Antibody Fv design against a bacterial DUF4351 domain-containing protein

A proline in a short loop between two helices, with a glycine before it and two more prolines after, is the landmark of this site on a bacterial DUF4351 domain-containing protein. The binder is an antibody Fv, and both its heavy chain (HC) and light chain (LC) reach this residue. Nothing here is measured: all structures and outcomes are computed predictions.

Target sequence: MGEARGEARGRLTEARATLLRLGGKRFGPPPASVVATLEGIADLVRLEELTDRVLDAHSWGELVPDAAQPG

Starting Fv: VH: QVQLVQSGAEVKKPGASVKVSCRASGYNADRSTFSWVRQAPGQGLEWMGWILLFPGLTDYSQKLQGRVTMTTDTSTNTVYMELRTLQSDDTAVYYCARHVWNPSKEKREREDIVWGQGTTVTVSS VL: DVVMTQSPLSLPVTLGQPASISCRSSQSLDEGNDNSNLNWFQQGPGQSPRRLIYKQSYRDSGVPDRFSGSGSGTDFTLKISRVEAEDVGVYYCMQSYQRPPTFGGGTKVEIK

Predicted complex (target, then binder):
Amino acid sequence: MGEARGEARGRLTEARATLLRLGGKRFGPPPASVVATLEGIADLVRLEELTDRVLDAHSWGELVPDAAQPG
Amino acid sequence: QVQLVQSGAEVKKPGASVKVSCRASGYNADRSTFSWVRQAPGQGLEWMGWILLFPGLTDYSQKLQGRVTMTTDTSTNTVYMELRTLQSDDTAVYYCARHVWNPSKEKREREDIVWGQGTTVTVSS
Amino acid sequence: DVVMTQSPLSLPVTLGQPASISCRSSQSLDEGNDNSNLNWFQQGPGQSPRRLIYKQSYRDSGVPDRFSGSGSGTDFTLKISRVEAEDVGVYYCMQSYQRPPTFGGGTKVEIK
């Protein structure tokens, strides 16, 4: 149980880091809201879909819209 | 409430290195993006790079790639910028800036950017 | 890199009068949600920069309402409705749309 949970957290952390690195290379420093939004995504498939879209988006805001922010 | 305190002014000779510190007071910096920006005397502002404290991602301006290293010390909430092989045109005030996100505030006030006081680095022969 | 061009370079103003600063980018800064990633900073004499406006028109916390931002695409304006003595300094626009973030050359506001 602990090992499987640790592996899942590890994959999410790596997926967020990859997305942030690639997005950063295109769009510059991620806004704090983007970092917070990505930390709230616990779905690996969703993070991978966002990463796939880095080359198609034109900004952090287009890639990670504010509409999903917690209120 | 969030403040950034930078290390003091430095005088260096060409070819030396400088390492400027930037300490974030009263907050855990693990979710923050820090940028370094410099301003040569009488000139505008120039972005140098950014560092995300966790998971330790960095990115540097193309101009400074190979001469600059940004690091962190999470135990002291401090980020560092080291610039190597200094030249006279590296004389500038060096600023750190922190992107802040506070979800407990109104939507328009949730994002902020906090600047350190600046560190004057003078490179002279 | 996105080039940011400010005008005027120097803006002498009379206290209590309006002031207007222009910023033009070499490419559109518009996002798909009607926001532009254009920021305005103020730097008083001997001071660190302070952000006034972000996403083209949103005032930062604590910024007086005499400051307003407008524009879209490649053309942006910062207005000060009534200039006060504390408003002297250099104003910079900055785009955060594309790497690297870039600043305009600055507009020096001074009391004449």
């Amino acid at each position: 149980m602990g090992e499987a949970r640790g592996e899942a957290r590890g994959r999410l952390t790596e997926a967020r880091a990859t997305l942030l690195r690639l997005g950063g290379k295109r769009f510059g420093p991620p806004p704090a809201s983007v970092v917070a939004t990505l930390e709230g995504i616990a779905d690996l498939v969703r993070l991978e879909e966002l990463t796939d879209r880095v080359l198609d988006a034109h900004s952090w805001g287009e890639l990670v819209p504010d509409a999903a922010q917690p209120g | 409430q969030v403040q950034l305190v930078q290390s003091g002014a430095e005088v260096k000779k060409p070819g030396a290195s400088v390492k400027v510190s930037c300490r974030a007071s009263g907050y855990n910096a693990d979710r923050s993006t820090f940028s370094w920006v410099r301003q040569a005397p009488g000139q505008g502002l120039e972005w140098m790079g950014w560092i995300l404290l966790f998971p330790g991602l960095t990115d540097y301006s193309q101009k400074l790639q190979g001469r600059v290293t940004m690091t962190t010390d999470t135990s002291t909430n401090t980020v560092y910028m080291e610039l190597r092989t200094l030249q006279s045109d590296d004389t500038a005030v060096y600023y750190c800036a922190r992107h802040v996100w506070n979800p407990s505030k109104e939507k328009r006030e949730r994002e902020d950017i906090v600047w350190g006081q600046g560190t004057t680095v003078t490179v002279s022969s | 890199d996105v080039v940011m061009t400010q005008s005027p370079l120097s803006l002498p103003v009379t206290l209590g009068q309006p002031a207007s600063i222009s910023c033009r980018s070499s490419q559109s800064l518009d996002e798909g949600n009607d926001n532009s990633n254009l920021n305005w900073f103020q730097q008083g004499p001997g001071q660190s920069p302070r952000r006034l406006i972000y996403k083209q028109s949103y005032r930062d916390s604590g910024v007086p309402d005499r400051f307003s931002g407008s524009g879209s695409g490649t053309d942006f304006t910062l207005k000060i409705s009534r200039v006060e003595a504390e408003d002297v300094g250099v104003y910079y626009c900055m785009q955060s749309y594309q790497r690297p973030p870039t600043f305009g050359g600055g507009t020096k506001v001074e009391i004449k």

Numbering is sequential along each chain, with no antibody numbering scheme. Binder residues carry HC or LC, and all others are the target's. At the start, the landmark P29 lies against HC W47, HC W50 and LC P101. Each mutant is made from the parent sequence, meaning the best design so far.

The first mutant is HC L52→F/F54→L/D59→E/E111→H. In CDR-H2, HC L52 rests on V35, HC F54 touches T13 and HC D59 forms a salt bridge with K25, while HC E111 in CDR-H3 hydrogen-bonds to S33. For this mutant, predicted binding deteriorates sharply. The Fv cannot be placed reliably, and no single edit can be blamed. The parent sequence stays.

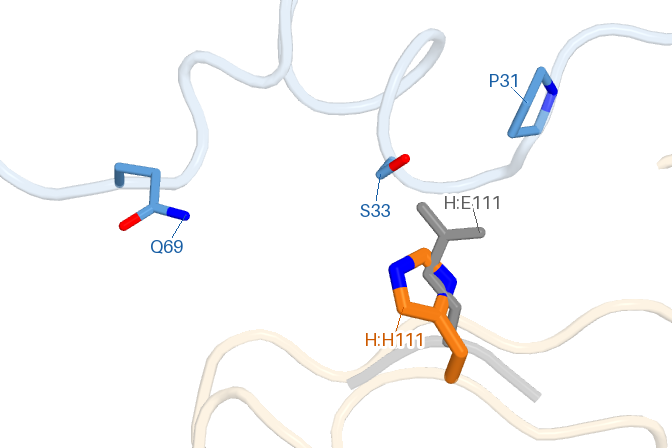
HC E111→H near target P31, S33 and Q69, with the old side chain gray, the new one orange and the target's residues blue. The close-ups each come from a single predicted structure, whose polar contacts are dashed; the text follows the consensus of the predictions, so the two can differ.

HC R31→Y/E111→M comes with LC Y97→S/R99→Y. HC R31 in CDR-H1 pairs with E39, and HC E111 bonds to S33. In CDR-L3, LC Y97 touches H58 and S59, and LC R99 runs along K25 to G28. Predicted binding after these edits is about the same, so none is kept. The pose shifts: HC Y31 covers A32, V35, A36 and E39, and LC Y99 stays along the loop, but HC M111 and LC S97 make no lasting contact. Gains and losses may cancel.

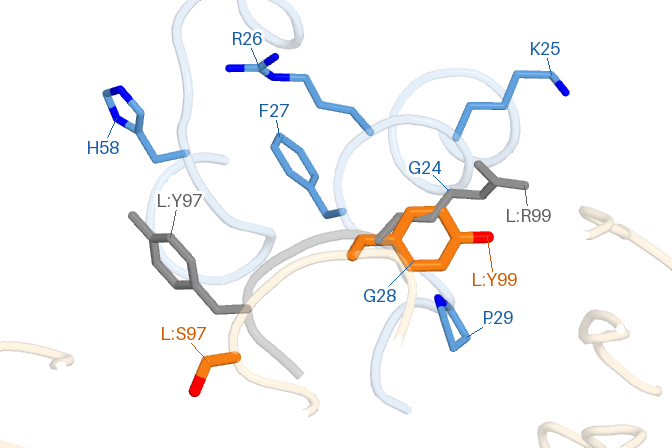
LC Y97→S/R99→Y with target G24 to P29 and H58.

HC D59→P changes only the salt-bridge partner of K25. The mutant shows greatly reduced binding in the prediction and is dropped. No dependable pose emerges. Loss of the charge pair is a likely cause, though proline may also distort the backbone.

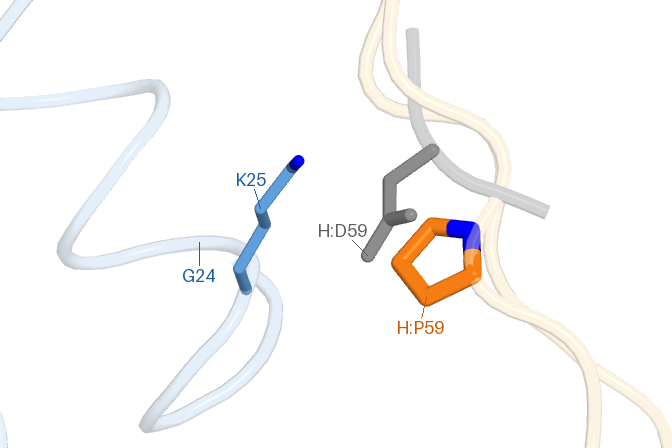
HC D59→P beside target G24 and K25.

LC K55→I replaces a CDR-L2 lysine that forms a salt bridge with D66. For this mutant, binding is expected to deteriorate, and the parent sequence stands. Its position on the target is uncertain. Isoleucine cannot pair with an acid, which may contribute.

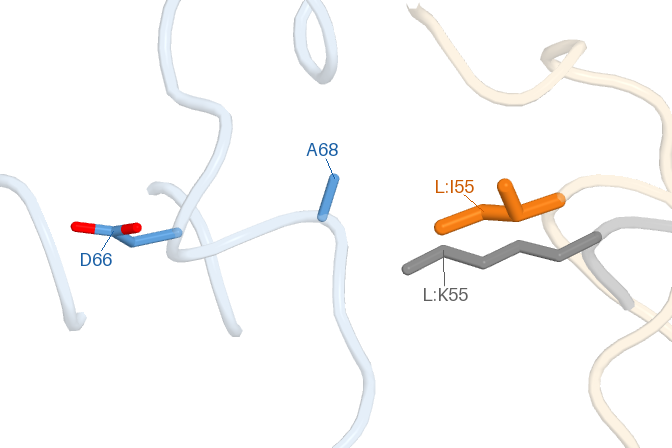
LC K55→I near target D66 and A68.

HC P55→D alters a CDR-H2 proline that just grazes A17. Modelled binding after the edit is weaker, so the proline stays. There is no reliable pose to inspect, but a charge may suit this nonpolar spot poorly, or the loop may need proline's stiffness.

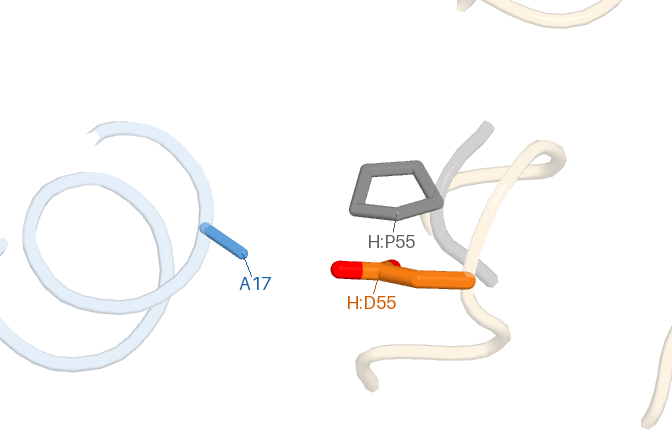
HC P55→D beside target A17.

HC H99→D changes a CDR-H3 histidine in faint contact with P31 and A32. The mutant shows improved predicted binding and becomes the parent sequence. HC D99 lightly touches P30, P31 and A32, and HC T33 gains contact with P29. An acid plausibly suits the start of the helix at A32, where backbone NH groups lack partners. The bridge from LC K55 to D66 disappears, so its loss alone is unlikely to explain the isoleucine result.

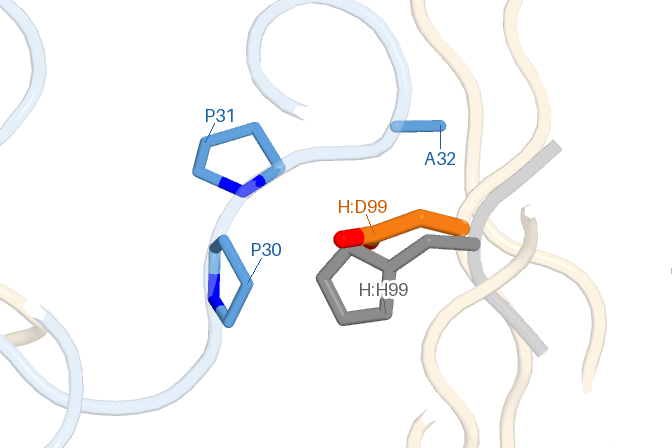
HC H99→D with target P30, P31 and A32.

HC L57→I joins LC N37→Y/R99→W/P101→F. HC L57 lies on L20 and R21, LC N37 in CDR-L1 has no steady partner, LC R99 touches K25, R26 and G28, and LC P101 meets P29. For this mutant, predicted binding improves, and all four edits are carried forward. HC I57 also reaches A17, and LC Y37 hydrogen-bonds to S59. LC W99 keeps a backbone bond to R26 and, with LC F101, covers G28 and P29. Flat rings probably fit well over glycine and proline, though the credit cannot be divided among the edits.

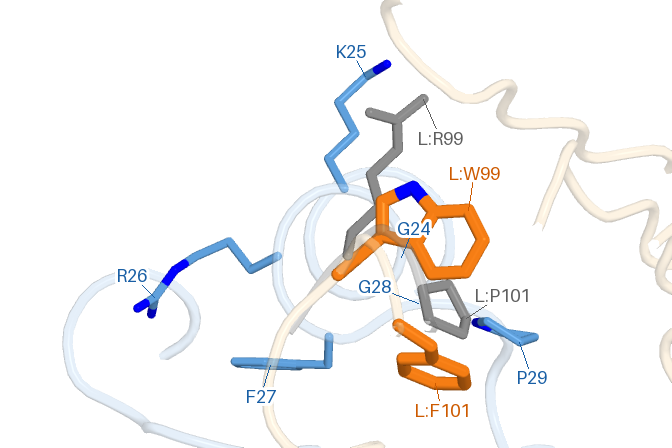
LC R99→W/P101→F along target G24 to P29.

Next is HC L52→I/R110→V with LC E31→D. HC L52 touches V35, HC R110 bonds to the backbone of P70, and LC E31 bonds to S59. Computed binding after these edits is about the same, and the parent sequence stays. HC I52 adds L20 and P30, perhaps offsetting the bond that HC V110 gives up. LC D31 settles on H58, close to the like charge of E62.

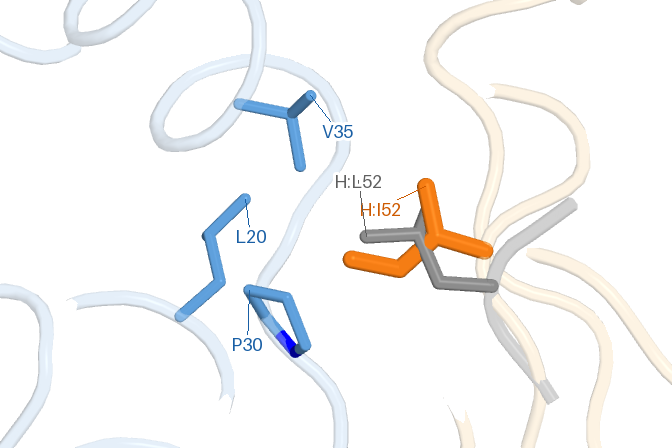
HC L52→I among target L20, P30 and V35.

HC R31→I/T33→V/P55→H comes with LC F101→I. HC R31 spans V35, A36 and E39, HC T33 meets P29 and P30, HC P55 touches A17, and LC F101 covers G28 and P29. The mutant shows reduced predicted binding and is set aside. HC V33 holds both prolines, and HC H55 touches L20 and bonds to E39. However, HC I31 loses the salt bridge and LC I101 loses G28, which may outweigh the gains.

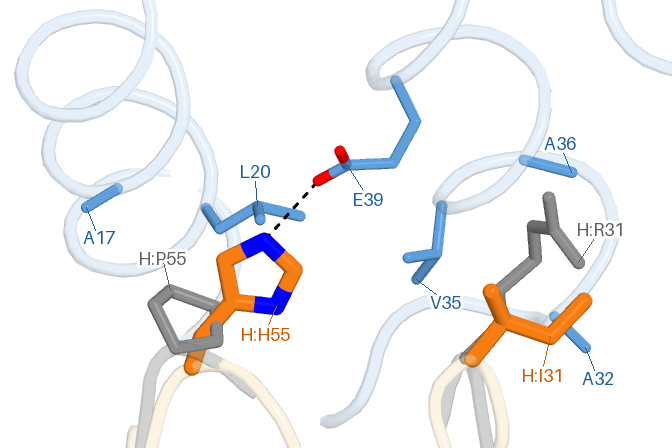
HC R31→I/P55→H with target A17, L20, A32, V35, A36 and E39.

HC R31→F changes that same arginine alone, with its E39 salt bridge and its contacts on V35 and A36. For this mutant, predicted binding persists essentially unchanged, and the arginine is retained. The ring lies across A32, V35, A36 and E39, suggesting that broad coverage of this helix can stand in for the charge pair.

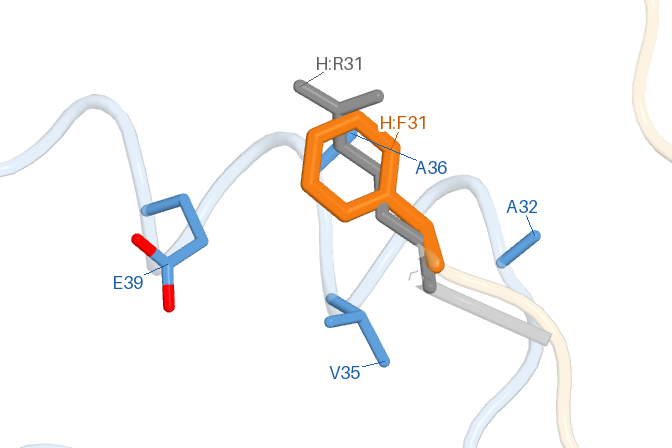
HC R31→F against target A32, V35, A36 and E39.

In LC E31→D/G32→S/Y97→F, the old glutamate bonds to S59, the glycine has no regular contact and the tyrosine leans on H58. Predicted binding after these edits is stronger, making this the parent sequence. LC S32 adds hydrogen bonds to H58 and E62, LC D31 bonds to and rests against S59 despite nearby E62, and LC F97 stays on H58. The added bonds are a plausible reason, but no edit is isolated.

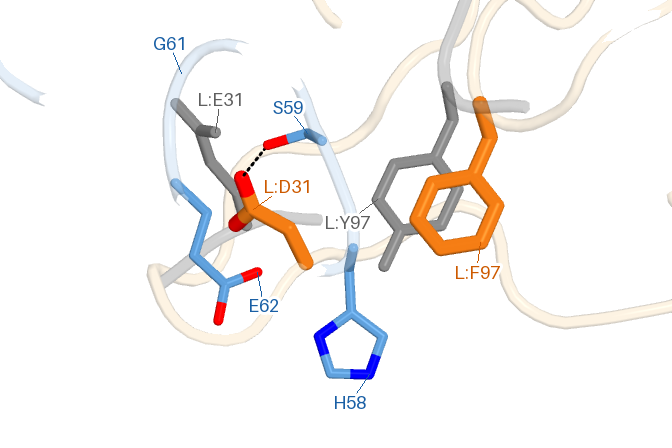
LC E31→D/Y97→F with target H58, S59, G61 and E62.

HC D59→R is combined with LC N33→G/Y54→N. HC D59 pairs with K25, while LC N33 and the framework residue LC Y54 only brush E62 and Q69, respectively. The mutant shows greatly reduced modelled binding and is dropped. The Fv shifts, and none of the new residues holds a contact. A positive charge facing K25 is the likeliest culprit.

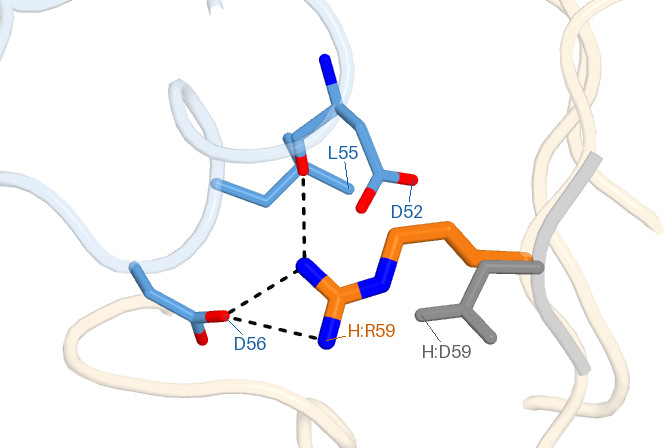
HC D59→R with target D52, L55 and D56, the parent Fv overlaid on the mutant's pose.

HC I57→Q/D59→Q/E111→S accompanies LC Y37→T. HC I57 covers A17, L20 and R21, HC D59 pairs with K25, HC E111 now only skims S33, and LC Y37 bonds to S59. For this mutant, predicted binding deteriorates steeply, so the parent sequence stands. HC Q57 keeps only R21, HC Q59 touches K25 without a salt bridge, and the other two lose contact. Several losses probably add up.

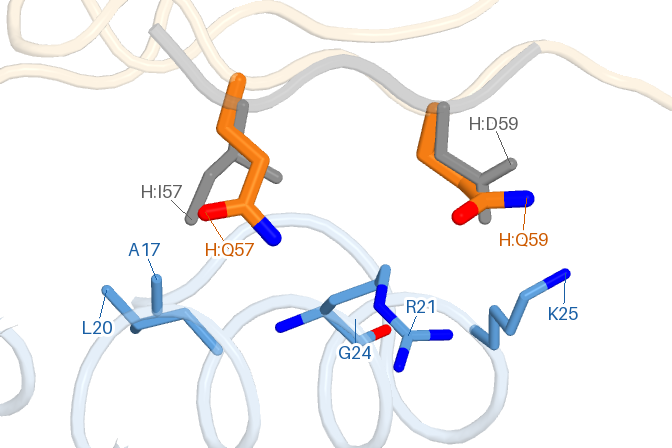
HC I57→Q/D59→Q along target A17, L20, R21, G24 and K25.

LC Y58→I/F97→M/F101→L replaces three rings. LC Y58 in CDR-L2 has no stable contact, LC F97 touches H58, and LC F101 now spans F27 to P29. Expected binding after the edits is about the same, and they are not kept. LC I58 remains unengaged, LC M97 still meets H58, LC L101 holds only P29, and LC S32 loses its bond to H58. Other sizeable nonpolar side chains seem able to serve at the two CDR-L3 positions.

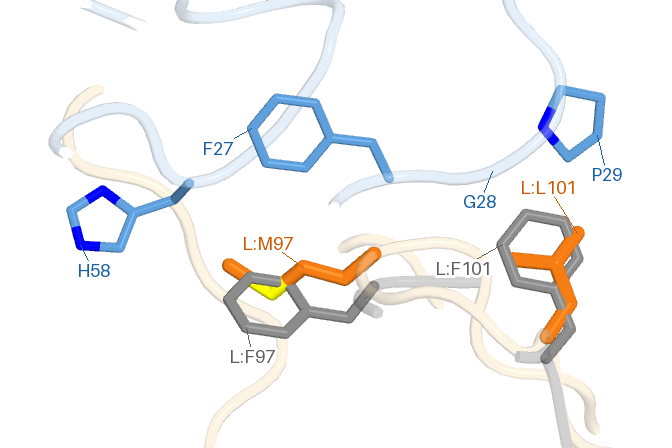
LC F97→M/F101→L with target F27, G28, P29 and H58.

HC I57→T/E111→R comes with LC N33→G/Y37→F. HC I57 lies on A17, L20 and R21, and LC Y37 bonds to S59, while HC E111 grazes S33 and LC N33 grazes E62. The mutant shows reduced computed binding and is discarded. HC R111 reaches P70 and LC G33 stays near E62, but HC T57 retains only R21 and LC F37 touches S59 without bonding. The smaller nonpolar patch or the missing hydroxyl could be responsible.

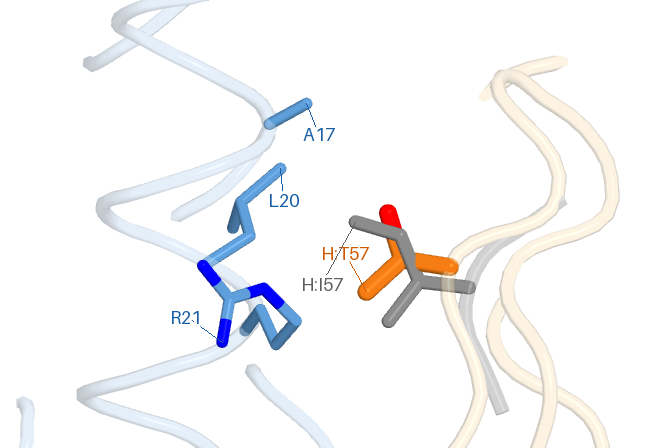
HC I57→T beside target A17, L20 and R21.

HC S35→M/W50→I and LC F101→I all border P29. HC S35 touches it lightly, HC W50 covers it along with G24, G28 and P30, and LC F101 spans F27 to P29. For this mutant, binding is predicted to deteriorate severely, and the parent sequence stays. No trustworthy pose results. Removing both rings probably dismantles the pocket around the proline, and methionine may add crowding.

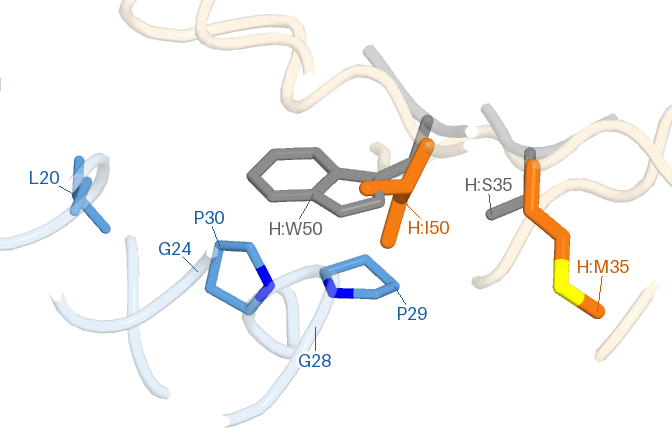
HC S35→M/W50→I with target L20, G24 and G28 to P30, the mutant overlaid on the parent's pose.

HC D59→Y/E111→L is paired with LC Y37→F/Y58→E. HC D59 bridges to K25, HC E111 skims S33, LC Y37 bonds to S59, and LC Y58 has no steady partner. Predicted binding after these edits is weaker, so none is adopted. HC Y59 lies on G24 and K25 and bonds to the R21 backbone, perhaps partly making up for the salt bridge. LC F37 again lacks the S59 bond, and the other two add little contact.

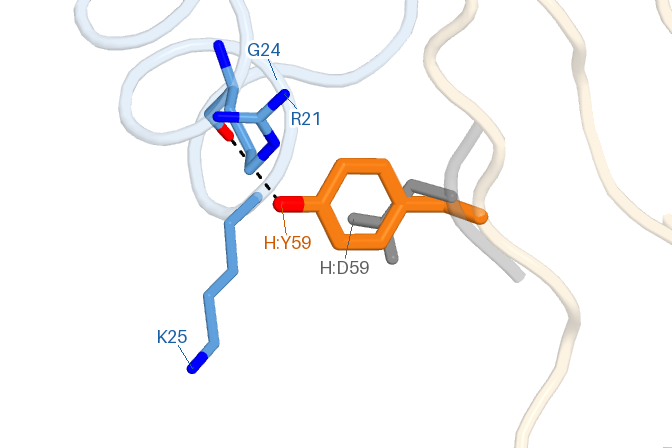
HC D59→Y with target R21, G24 and K25.

The best design overall carries HC L57→I/H99→D and LC E31→D/G32→S/N37→Y/Y97→F/R99→W/P101→F. It is predicted to bind far better than the starting Fv, with moderate confidence in the modelled interface.

Final Fv: VH: QVQLVQSGAEVKKPGASVKVSCRASGYNADRSTFSWVRQAPGQGLEWMGWILLFPGITDYSQKLQGRVTMTTDTSTNTVYMELRTLQSDDTAVYYCARDVWNPSKEKREREDIVWGQGTTVTVSS VL: DVVMTQSPLSLPVTLGQPASISCRSSQSLDDSNDNSYLNWFQQGPGQSPRRLIYKQSYRDSGVPDRFSGSGSGTDFTLKISRVEAEDVGVYYCMQSFQWPFTFGGGTKVEIK

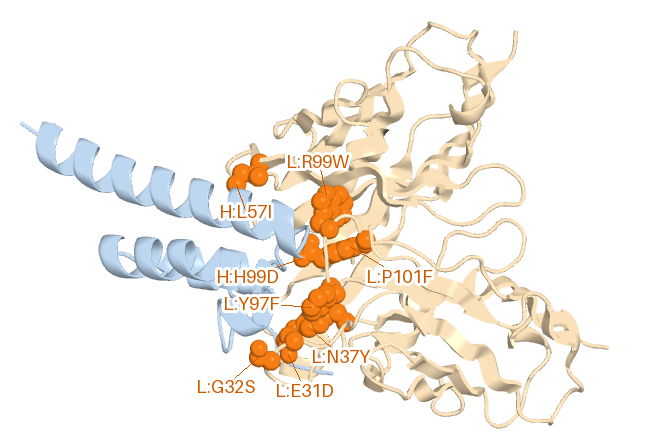
The final complex, with the target pale blue, the binder pale orange and side chains that differ from the start as orange spheres.

Against this target, the predictions favor large nonpolar side chains around G28 and P29, supplied by HC W50, LC W99 and LC F101, with leucine apparently tolerated at the last. They also favor two aspartates, each supported by a single edit: HC D59 opposite K25, and HC D99, which bonds to the A32 backbone in the final design.

On the flanking helices, the favored designs have a hydrophobic residue such as HC I57 over A17 and L20, and arginine or an aromatic ring at HC 31. HC W101 lies on A32, S33 and A36 but is never varied. Around H58, S59 and E62, the predictions favor hydrogen-bonding groups at LC 31, 32 and 37 beside a nonpolar LC 97, though this evidence comes from combined edits. They argue against replacing HC D59, putting aspartate at HC 55 or isoleucine at LC 55, making HC 57 polar, and removing the rings at HC 50 and LC 101 together.